# Fitting an antibody to a charged face of a winged helix protein

How does an antibody grip a hydrophobic patch surrounded by charges of both signs? The site on this target, a winged helix-turn-helix domain-containing protein from the TACK group, sets methionine, leucine and valine among glutamates and lysines. Covering nonpolar atoms is generally favorable, but taking water away from a charge is costly unless a suitable partner replaces it.

Target sequence: MPRFPSWYIIYQILKGENRVMTEQEIYEKARAIDPMISISDVEKALMKLELNGKIRVYEGSKKGILNVELAEGTSFLTPDEE

Starting antibody Fv: VH: EVQLQQSGPVLVKPGASVKISCKASGYGSKLRYVHWVRQSNGKSLEWIGRIMPVDGETSYKHNFKDKASLTVDKSSSTAYMELHSLTSEDSAVYYCARWQLDYWGQGTTLTVSS VL: QAVVTQESALTTSPGETVTLTCRSSTGAVTTSNNVNWVQEKPDHLFTGLIAGTSNRIPGVPARFSGSLIGDKAALTITGAQTEDEAIYFCALLISDATVFGGGTKLTVL

The two are predicted to dock like this:
Amino acid sequence: MPRFPSWYIIYQILKGENRVMTEQEIYEKARAIDPMISISDVEKALMKLELNGKIRVYEGSKKGILNVELAEGTSFLTPDEE
Amino acid sequence: EVQLQQSGPVLVKPGASVKISCKASGYGSKLRYVHWVRQSNGKSLEWIGRIMPVDGETSYKHNFKDKASLTVDKSSSTAYMELHSLTSEDSAVYYCARWQLDYWGQGTTLTVSS
Amino acid sequence: QAVVTQESALTTSPGETVTLTCRSSTGAVTTSNNVNWVQEKPDHLFTGLIAGTSNRIPGVPARFSGSLIGDKAALTITGAQTEDEAIYFCALLISDATVFGGGTKLTVL
């Protein structure tokens, strides 16, 4: 069975929800798809997506709570990009 | 809020190495990654690199990869930059900044002089 | 070698609206470039204004806004004040590296 990278699963969640999500919400939905995903996996995936210009991450008015949304970019990361 | 406290000014001779610290304090803030930047002679800013505290992964601008070594101590929330084989061209003010460039350290002045 | 270009200097007056721009040698600036705007005041006092192209950093006055205009990033100060006299840098994410512009010296007379 193919296993998808954590960043791919998280990116699909963001595209499907198409709204601002918190890091915690993303973690909960990701675990519903792959129970092996850790919070550290989410942190790394969000940084990978952000540094590739796919998402925006910012700290909102509540300290320590990260808000995440899709960037208005042009390119996707492909499933075989590791 | 978040504060980044850097180590004090350094005067060294050419060929030396120096280690600059950047301690984060303030409640609730997530570092995610830390930038290191320098400013020579009040000119433009040069990005040196970044480090991700979660796993210690680093990225460097090409011309700094043999000049700088970035580390982090997660238990003390302190990032470090070691600068190697210093020359007078490395004299500058060096800054750490947290991931969205919102909070900056006060700067560390490095003077490399014979 | 990406180059990020800003106006070297701009002059405005209190109450005026001024727009600073930030251009990339690699092409049009988009939200994928994760544009940041940073203010430098005397004695090396750096503070962030805008992150992620348009997200105002908490505590930054509402007169500061970030946007994309044409192929460039823009920082707009609506109703400039004398304390806004400073140097302003943009920073772009390009090919996994952060690239700073040369900075714009804003004078408010």
């Amino acid at each position: 069975m193919p296993r998808f990278p954590s960043w791919y699963i998280i990116y699909q969640i963001l595209k499907g929800e198409n709204r601002v999500m918190t890091e915690q919400e993303i973690y909960e939905k990701a675990r519903a798809i792959d129970p092996m995903i850790s919070i550290s996996d989410v942190e790394k995936a969000l940084m990978k997506l952000e540094l590739n210009g796919k998402i925006r991450v910012y700290e909102g008015s509540k300290k320590g709570i990260l808000n995440v949304e899709l960037a208005e970019g042009t390119s996707f990361l492909t499933p075989d990009e590791e | 809020e978040v504060q980044l406290q850097q180590s004090g000014p350094v005067l060294v001779k050419p060929g030396a190495s120096v280690k600059i610290s950047c301690k984060a304090s303030g409640y609730g803030s997530k570092l995610r990654y830390v930038h290191w930047v320098r400013q020579s002679n009040g000119k433009s800013l040069e990005w040196i690199g970044r480090i991700m505290p979660v796993d210690g992964e680093t990225s460097y601008k090409h011309n700094f990869k043999d000049k700088a070594s970035l580390t982090v101590d997660k238990s003390s929330s302190t990032a470090y930059m070691e600068l190697h084989s210093l020359t007078s061209e490395d004299s500058a003010v060096y800054y750490c900044a947290r991931w969205q460039l919102d909070y900056w350290g006060q700067g560390t002045t490095l003077t490399v002089s014979s | 070698q990406a180059v990020v270009t800003q106006e070297s200097a701009l002059t405005t007056s209190p109450g005026e609206t001024v727009t600073l721009t930030c251009r990339s040698s690699t092409g049009a600036v988009t939200t994928s470039n994760n544009v940041n705007w940073v203010q430098e005041k005397p004695d090396h006092l750096f503070t962030g204004l805008i992150a992620g192209t348009s997200n105002r950093i908490p505590g930054v006055p509402a007169r500061f806004s970030g946007s994309l205009i044409g192929d460039k990033a823009a920082l707009t100060i609506t109703g400039a004040q004398t304390e806004d006299e400073a140097i302003y840098f943009c920073a772009l994410l390009i090919s996994d590296a952060t690239v700073f512009g040369g900075g714009t010296k804003l004078t408010v007379l």

Residues are numbered sequentially along each chain, not by an antibody convention. Every complex here is a computed model, and every binding outcome is a prediction drawn from such models. Each design is built on the running best, initially the starting antibody, and compared with it.

## Light-chain Asn34→Lys and Asn55→Asp

Q: Light-chain Asn34 grazes target Glu50, and light-chain Asn55 rests on target Tyr58. What happens when they become lysine and aspartate?

A: Predicted affinity holds level, and neither mutation is kept. The lysine forms a salt bridge with target Glu50 and the aspartate with target Arg56. Desolvation and contacts lost elsewhere may cancel these gains.

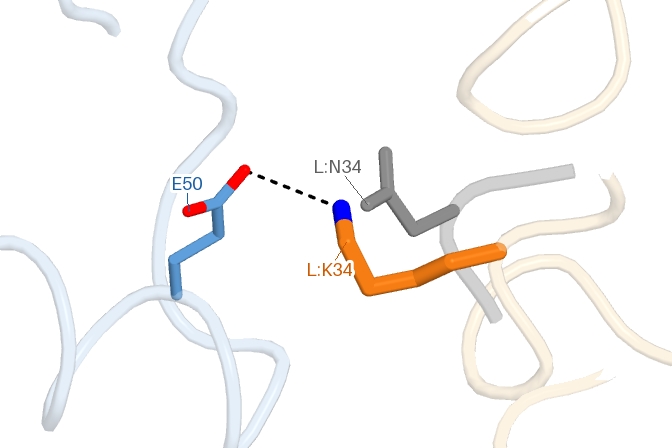
Light-chain Asn34→Lys beside target Glu50, with the old side chain gray, the new one orange and the target blue. The close-ups each come from a single predicted structure, whose polar contacts are dashed; the text follows the consensus of the predictions, so the two can differ.

## Heavy-chain Tyr27→Lys

Q: Heavy-chain Tyr27, in CDR-H1, lies against target Lys63. Does trading its ring for lysine matter?

A: The prediction hardly moves, so tyrosine stays. The lysine finds no lasting partner, suggesting that the original contact contributes little.

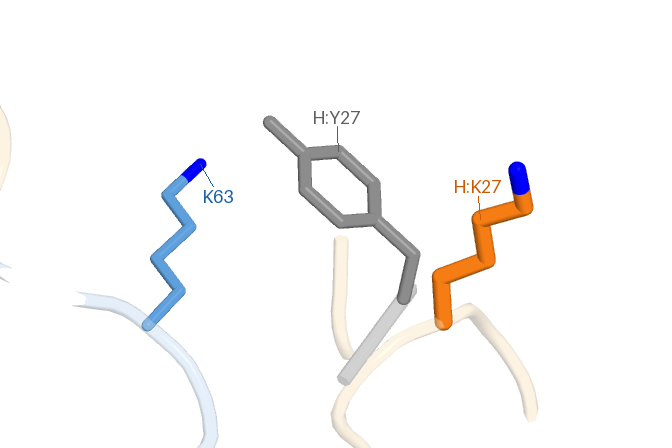
Heavy-chain Tyr27→Lys with target Lys63.

## Heavy-chain Tyr33→Lys and light-chain Asn55→His

Q: Heavy-chain Tyr33 touches target Met47, and light-chain Asn55 touches target Tyr58. How do lysine and histidine fare in their places?

A: The design comes out behind in the prediction and is dropped. Histidine retains the contact, while lysine pairs with target Glu50, which heavy-chain Arg32 releases. An added charge beside nonpolar surface may be costly, but neither mutation is tested alone.

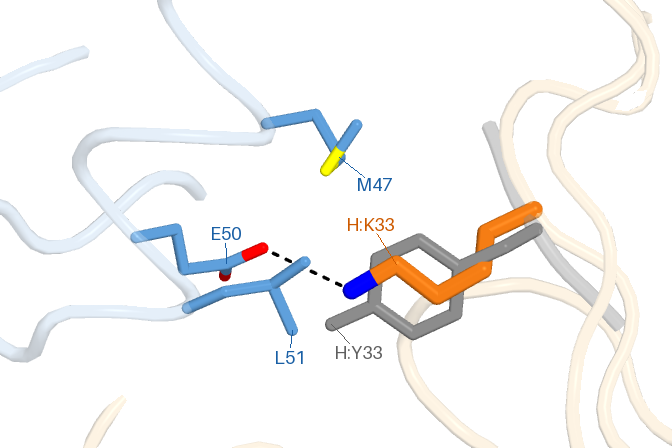
Heavy-chain Tyr33→Lys with target Met47, Glu50 and Leu51.

## Heavy-chain Lys30→Tyr and Trp99→Ile

Q: Heavy-chain Lys30 forms salt bridges with target Glu23 and Glu43 and touches Leu66. In CDR-H3, Trp99 covers target Val57, Tyr58 and Leu66. What follows from substituting tyrosine and isoleucine?

A: Predicted affinity decreases sharply, and the running best stands. The antibody shifts, with tyrosine on target Leu66 and isoleucine on target Glu50 and Leu51. The lysine's salt bridges disappear, as does that between heavy-chain Arg98 and target Glu59. This rearrangement may be responsible, though either mutation could drive it.

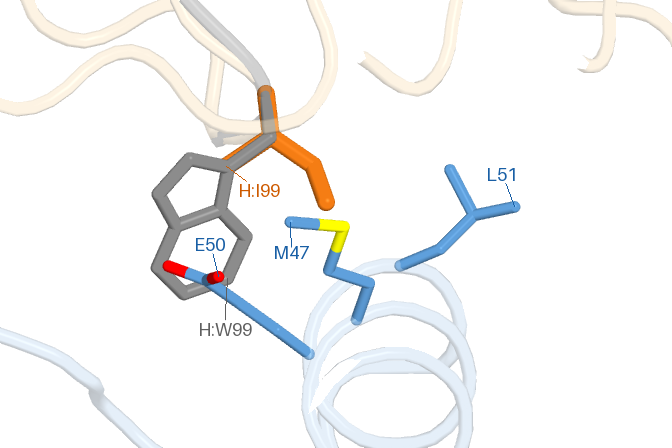
Heavy-chain Trp99→Ile with target Met47, Glu50 and Leu51, the old binder overlaid on the new pose.

## Heavy-chain Arg32→Asp and light-chain Asp96→Tyr

Q: Heavy-chain Arg32 stretches over target Met47, Val57 and Leu66 and pairs with Glu50. Light-chain Asp96 only brushes target Leu51. What if they become aspartate and tyrosine?

A: The pair is predicted to weaken binding greatly and is discarded. The model settles on no reliable arrangement, so new contacts cannot be read. The charge reversal is the likelier cause, since aspartate lacks arginine's reach and would repel target Glu50, but it is not isolated.

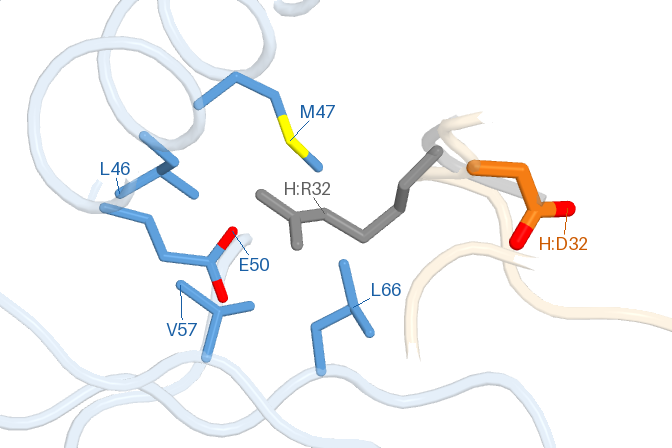
Heavy-chain Arg32→Asp with target Leu46, Met47, Glu50, Val57 and Leu66.

## Light-chain Ser32→Asp

Q: Light-chain Ser32, in CDR-L1, sits against target Gly53 and hydrogen-bonds to its backbone. How does aspartate compare?

A: It scores about level and is not adopted. The pose moves and aspartate pairs with target Lys54, apparently a fair exchange for the hydrogen bond and some lost packing on target Tyr58.

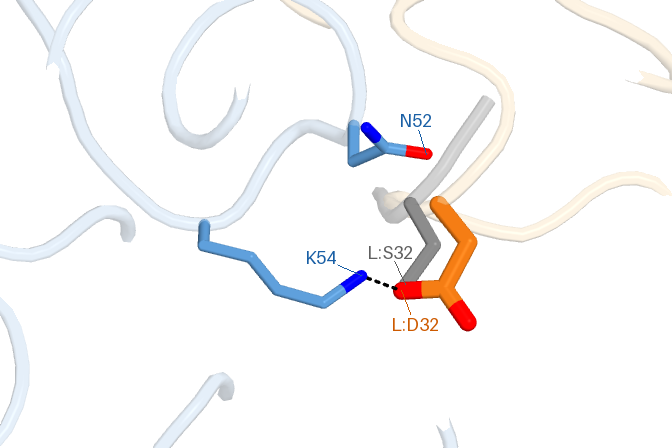
Light-chain Ser32→Asp with target Asn52 and Lys54, the old binder overlaid on the new pose.

## Heavy-chain Asp55→Thr

Q: Heavy-chain Asp55, in CDR-H2, leans on target Lys44. What does uncharged threonine do here?

A: Predicted binding is essentially unchanged, and aspartate remains. Threonine touches the same lysine, so a negative charge seems dispensable.

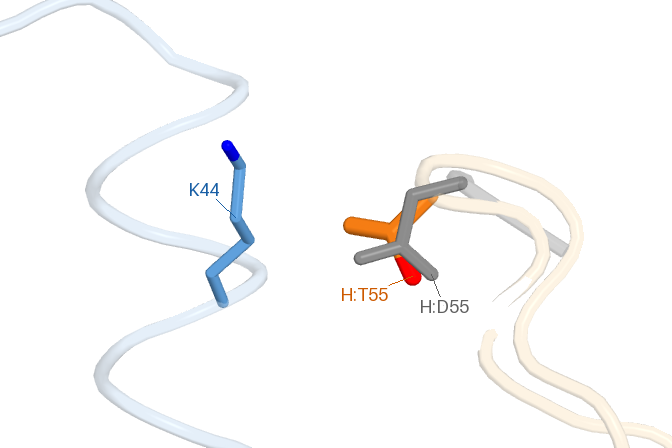
Heavy-chain Asp55→Thr with target Lys44.

## Heavy-chain Gln100→Leu

Q: Heavy-chain Gln100, in CDR-H3, skims target Tyr58 and Glu59. What comes of making it leucine?

A: The mutation is predicted to impair binding and is left out. Leucine scarcely reaches target Val57, while heavy-chain Trp99 and light-chain Asn55 leave target Tyr58. It probably disturbs its neighbors without burying much surface itself.

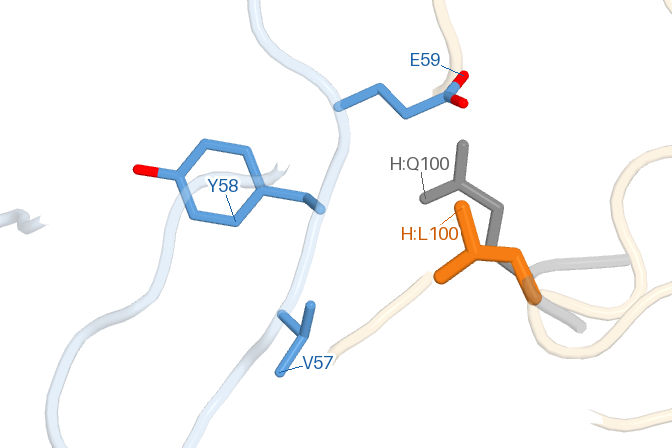
Heavy-chain Gln100→Leu with target Val57, Tyr58 and Glu59.

## Heavy-chain Lys30→Tyr and light-chain Gly52→Asn

Q: Heavy-chain Lys30 engages target Glu23, Glu43 and Leu66, while the backbone of light-chain Gly52 hydrogen-bonds to target Arg56. Where do tyrosine and asparagine leave the design?

A: It scores below the running best and is set aside. Tyrosine stays on target Leu66 and hydrogen-bonds to Glu43. Asparagine preserves the backbone bond, adds another to the backbone of target Val57 and touches Tyr58. Losing salt bridges or glycine's flexibility could outweigh these additions; the effects cannot be separated.

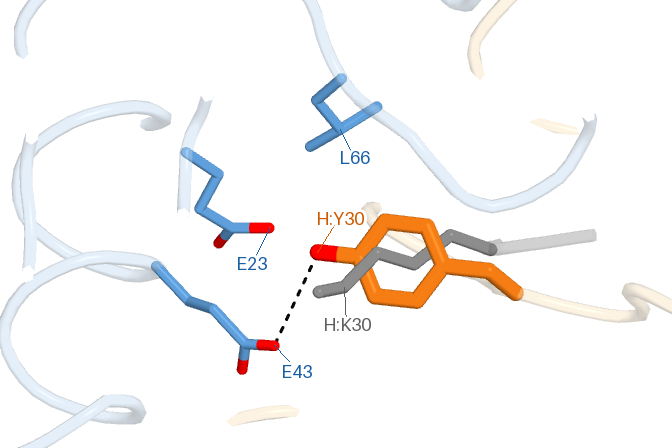
Heavy-chain Lys30→Tyr with target Glu23, Glu43 and Leu66.

## Heavy-chain Asp55→Glu

Q: Heavy-chain Asp55 touches target Lys44 without forming a salt bridge. What does the longer glutamate change?

A: The prediction is a near tie, so the running best stays. Glutamate does form the salt bridge, but competition from water may leave little net benefit.

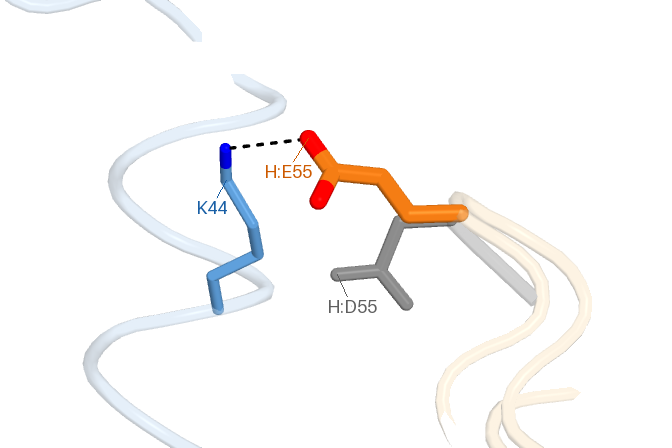
Heavy-chain Asp55→Glu with target Lys44.

## Heavy-chain Asp55→Gln and light-chain Asn34→Lys

Q: Heavy-chain Asp55 meets target Lys44, and light-chain Asn34 just reaches target Glu50. How do glutamine and lysine behave together?

A: This design falls far behind in the prediction and is dropped. Lysine again pairs with target Glu50, but glutamine only grazes target Ser40, Glu43 and Lys44, and heavy-chain Val54 loses its packing. Similar contact changes appear in designs that score level, so they do not explain a loss this large.

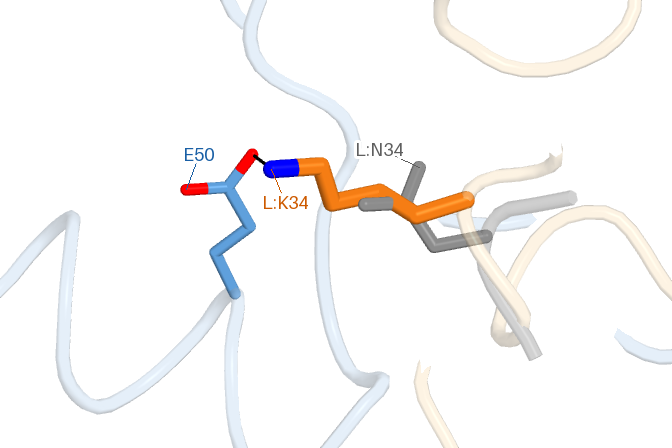
Light-chain Asn34→Lys with target Glu50.

## Light-chain Ser32→Ala

Q: Light-chain Ser32 hydrogen-bonds to the backbone of target Gly53. What happens with alanine, which lacks the hydroxyl?

A: Predicted affinity is much the same, and serine is retained. Alanine still touches that glycine, and heavy-chain Gln100 gains a hydrogen bond to target Glu59. The serine's bond appears to be minor or replaceable.

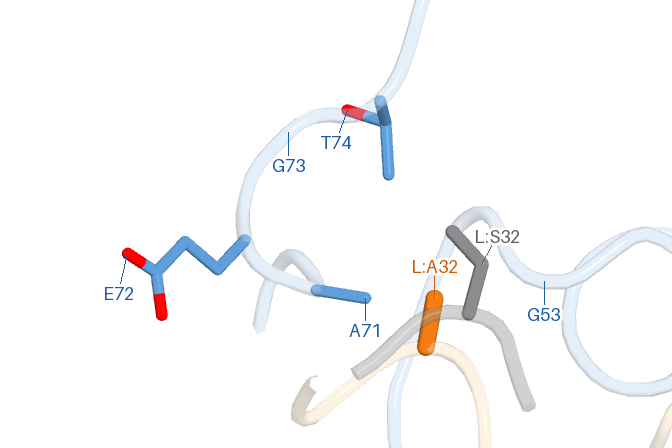
Light-chain Ser32→Ala with target Gly53 and Ala71 through Thr74.

## Heavy-chain Tyr33→Leu

Q: Heavy-chain Tyr33 lies on target Met47. What is the effect of the smaller, aliphatic leucine?

A: Predicted affinity increases, and this design becomes the running best. Leucine itself makes no persistent target contact. The antibody shifts, and heavy-chain Arg32 leaves target Glu50 and Val57 for salt bridges with Glu23 and Glu43 and a hydrogen bond to the Gly64 backbone. The benefit seems indirect, perhaps because removing the ring without adding charge lets the loop settle differently.

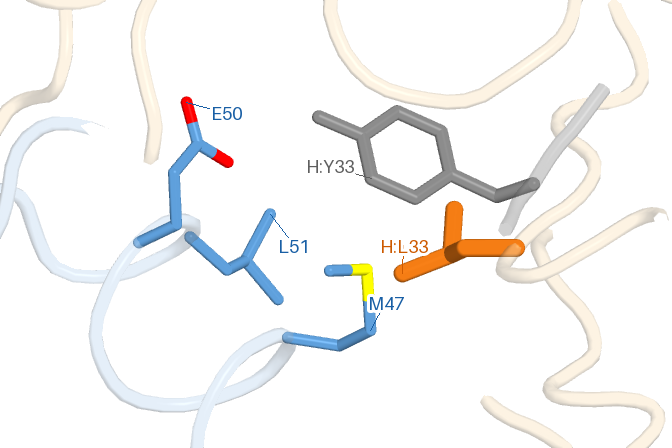
Heavy-chain Tyr33→Leu with target Met47, Glu50 and Leu51.

## Heavy-chain Tyr27→Ser and Trp99→Gln

Q: Heavy-chain Tyr27 now touches target Glu59 and Lys63, while heavy-chain Trp99 covers target Met47, Glu50, Val57 and Leu66. What if these aromatics give way to serine and glutamine?

A: The pair is predicted to strengthen binding, and both join heavy-chain Leu33 in the running best. Serine skims target Lys63, and glutamine rests on target Met47. Heavy-chain Arg32 returns to target Glu50 and Val57, and heavy-chain Leu33 now reaches target Met47. Less bulk may allow a closer fit, though neither mutation can claim the credit alone.

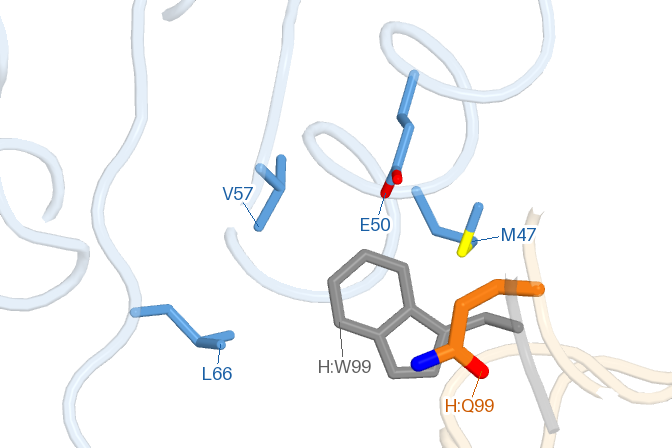
Heavy-chain Trp99→Gln with target Met47, Glu50, Val57 and Leu66.

## Light-chain Leu93→Thr

Q: Light-chain Leu93, in CDR-L3, nestles against target Leu51 and Asn52. How does threonine compare?

A: The two score about equally, and leucine stays. Threonine touches target Leu51 and hydrogen-bonds to its backbone, which may offset the lost packing.

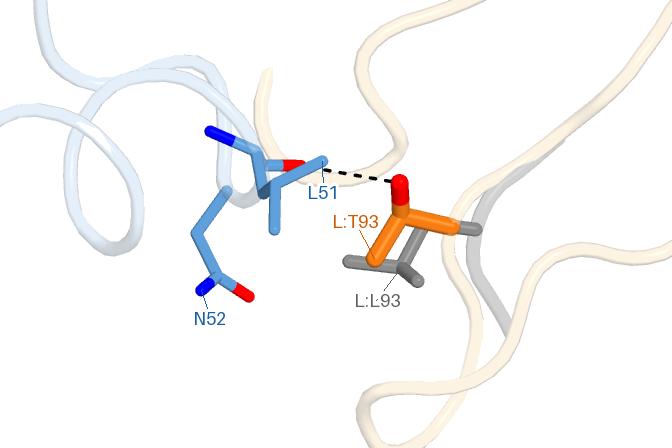
Light-chain Leu93→Thr with target Leu51 and Asn52.

## Heavy-chain Val54→Thr

Q: Heavy-chain Val54 presses on the target helix at Ser40, Glu43 and Lys44. Threonine has nearly the same shape, with a hydroxyl replacing a methyl. Does the difference register?

A: The design scores far below the running best, so valine remains. Threonine contacts target Glu43, Lys44 and Met47, while heavy-chain Arg32 and Leu33 both lose that methionine. Burying a hydroxyl and disturbing the central packing plausibly cost more than new hydrogen bonds from heavy-chain Gln99 repay.

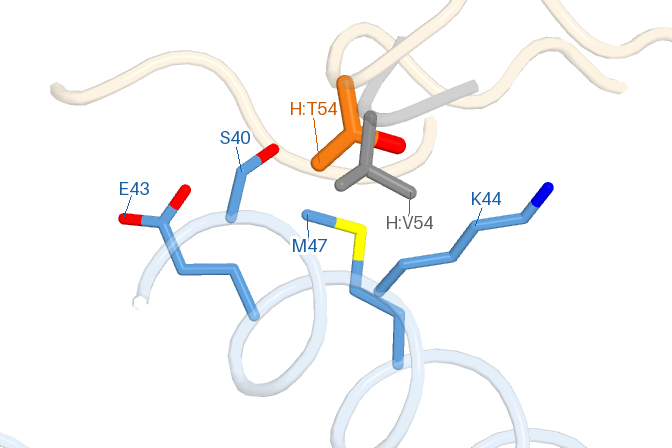
Heavy-chain Val54→Thr with target Ser40, Glu43, Lys44 and Met47.

## Heavy-chain Arg50→Phe

Q: Heavy-chain Arg50 lies on target Leu51, close to the like charge of target Lys48. What does neutral phenylalanine bring?

A: Predicted affinity decreases steeply, and arginine is kept. The ring still touches target Leu51, but light-chain Leu93 loses that residue and heavy-chain Gln100 loses target Glu50. A rigid ring may fit poorly between the chains, outweighing any relief from repulsion.

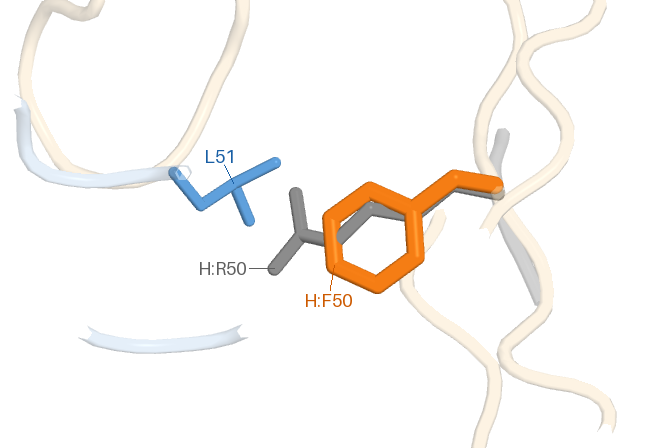
Heavy-chain Arg50→Phe with target Leu51.

## Heavy-chain Lys30→Asn

Q: Heavy-chain Lys30 now forms a salt bridge with target Glu43. What happens with the shorter, neutral asparagine?

A: The prediction shows little difference, and lysine stays. Asparagine has no stable target contact, while light-chain Asn55 gains a hydrogen bond to target Arg56. The salt bridge seems expendable in this setting.

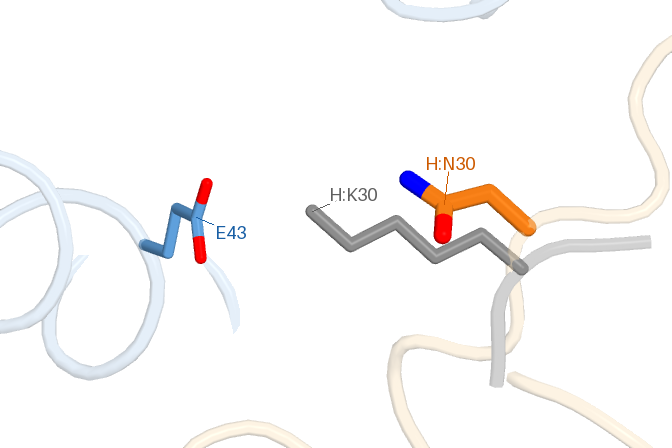
Heavy-chain Lys30→Asn with target Glu43.

## The resulting antibody and the target's preferences

The overall best design carries heavy-chain Tyr27→Ser, Tyr33→Leu and Trp99→Gln, with the light chain unchanged. It comes out far ahead of the start in the prediction, and its interface is modeled with confidence.

Final sequence: VH: EVQLQQSGPVLVKPGASVKISCKASGSGSKLRLVHWVRQSNGKSLEWIGRIMPVDGETSYKHNFKDKASLTVDKSSSTAYMELHSLTSEDSAVYYCARQQLDYWGQGTTLTVSS VL: QAVVTQESALTTSPGETVTLTCRSSTGAVTTSNNVNWVQEKPDHLFTGLIAGTSNRIPGVPARFSGSLIGDKAALTITGAQTEDEAIYFCALLISDATVFGGGTKLTVL

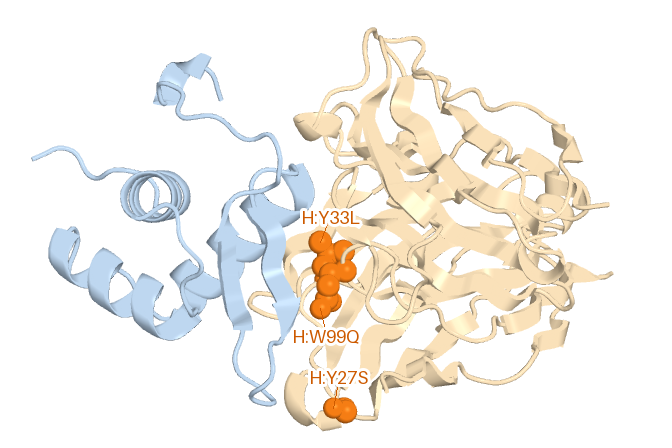
The whole final complex, with the target pale blue, the binder pale orange and side chains that differ from the start as orange spheres.

The predictions favor a binder centered on target Met47 and Leu51. Heavy-chain Leu33 touches both, Met52 and Gln99 of the same chain help cover the methionine, and light-chain Asn34 and Leu93 meet the leucine. Heavy-chain Arg32 supplies a long side chain for nonpolar packing and a positive tip for target Glu50. Single mutations in the heavy chain favor leucine over tyrosine at 33, arginine over phenylalanine at 50, nonpolar valine over threonine at 54, and glutamine over leucine at 100. Smaller polar residues at heavy-chain 27 and 99 are favored as a pair.

At the rim, heavy-chain Asp55 and Glu57 pair with target lysines, and heavy-chain Lys30 with target Glu43. Yet added salt bridges bring no clear predicted gain on their own, and light-chain position 32 accepts serine, alanine or aspartate.

The predictions argue against the combinations containing heavy-chain Tyr30, Asp32, Lys33, Gln55 or Ile99, although none of these is tested alone. They favor modest bulk over the hydrophobic patch, with both heavy-chain arginines there preserved and a nonpolar valine against the helix.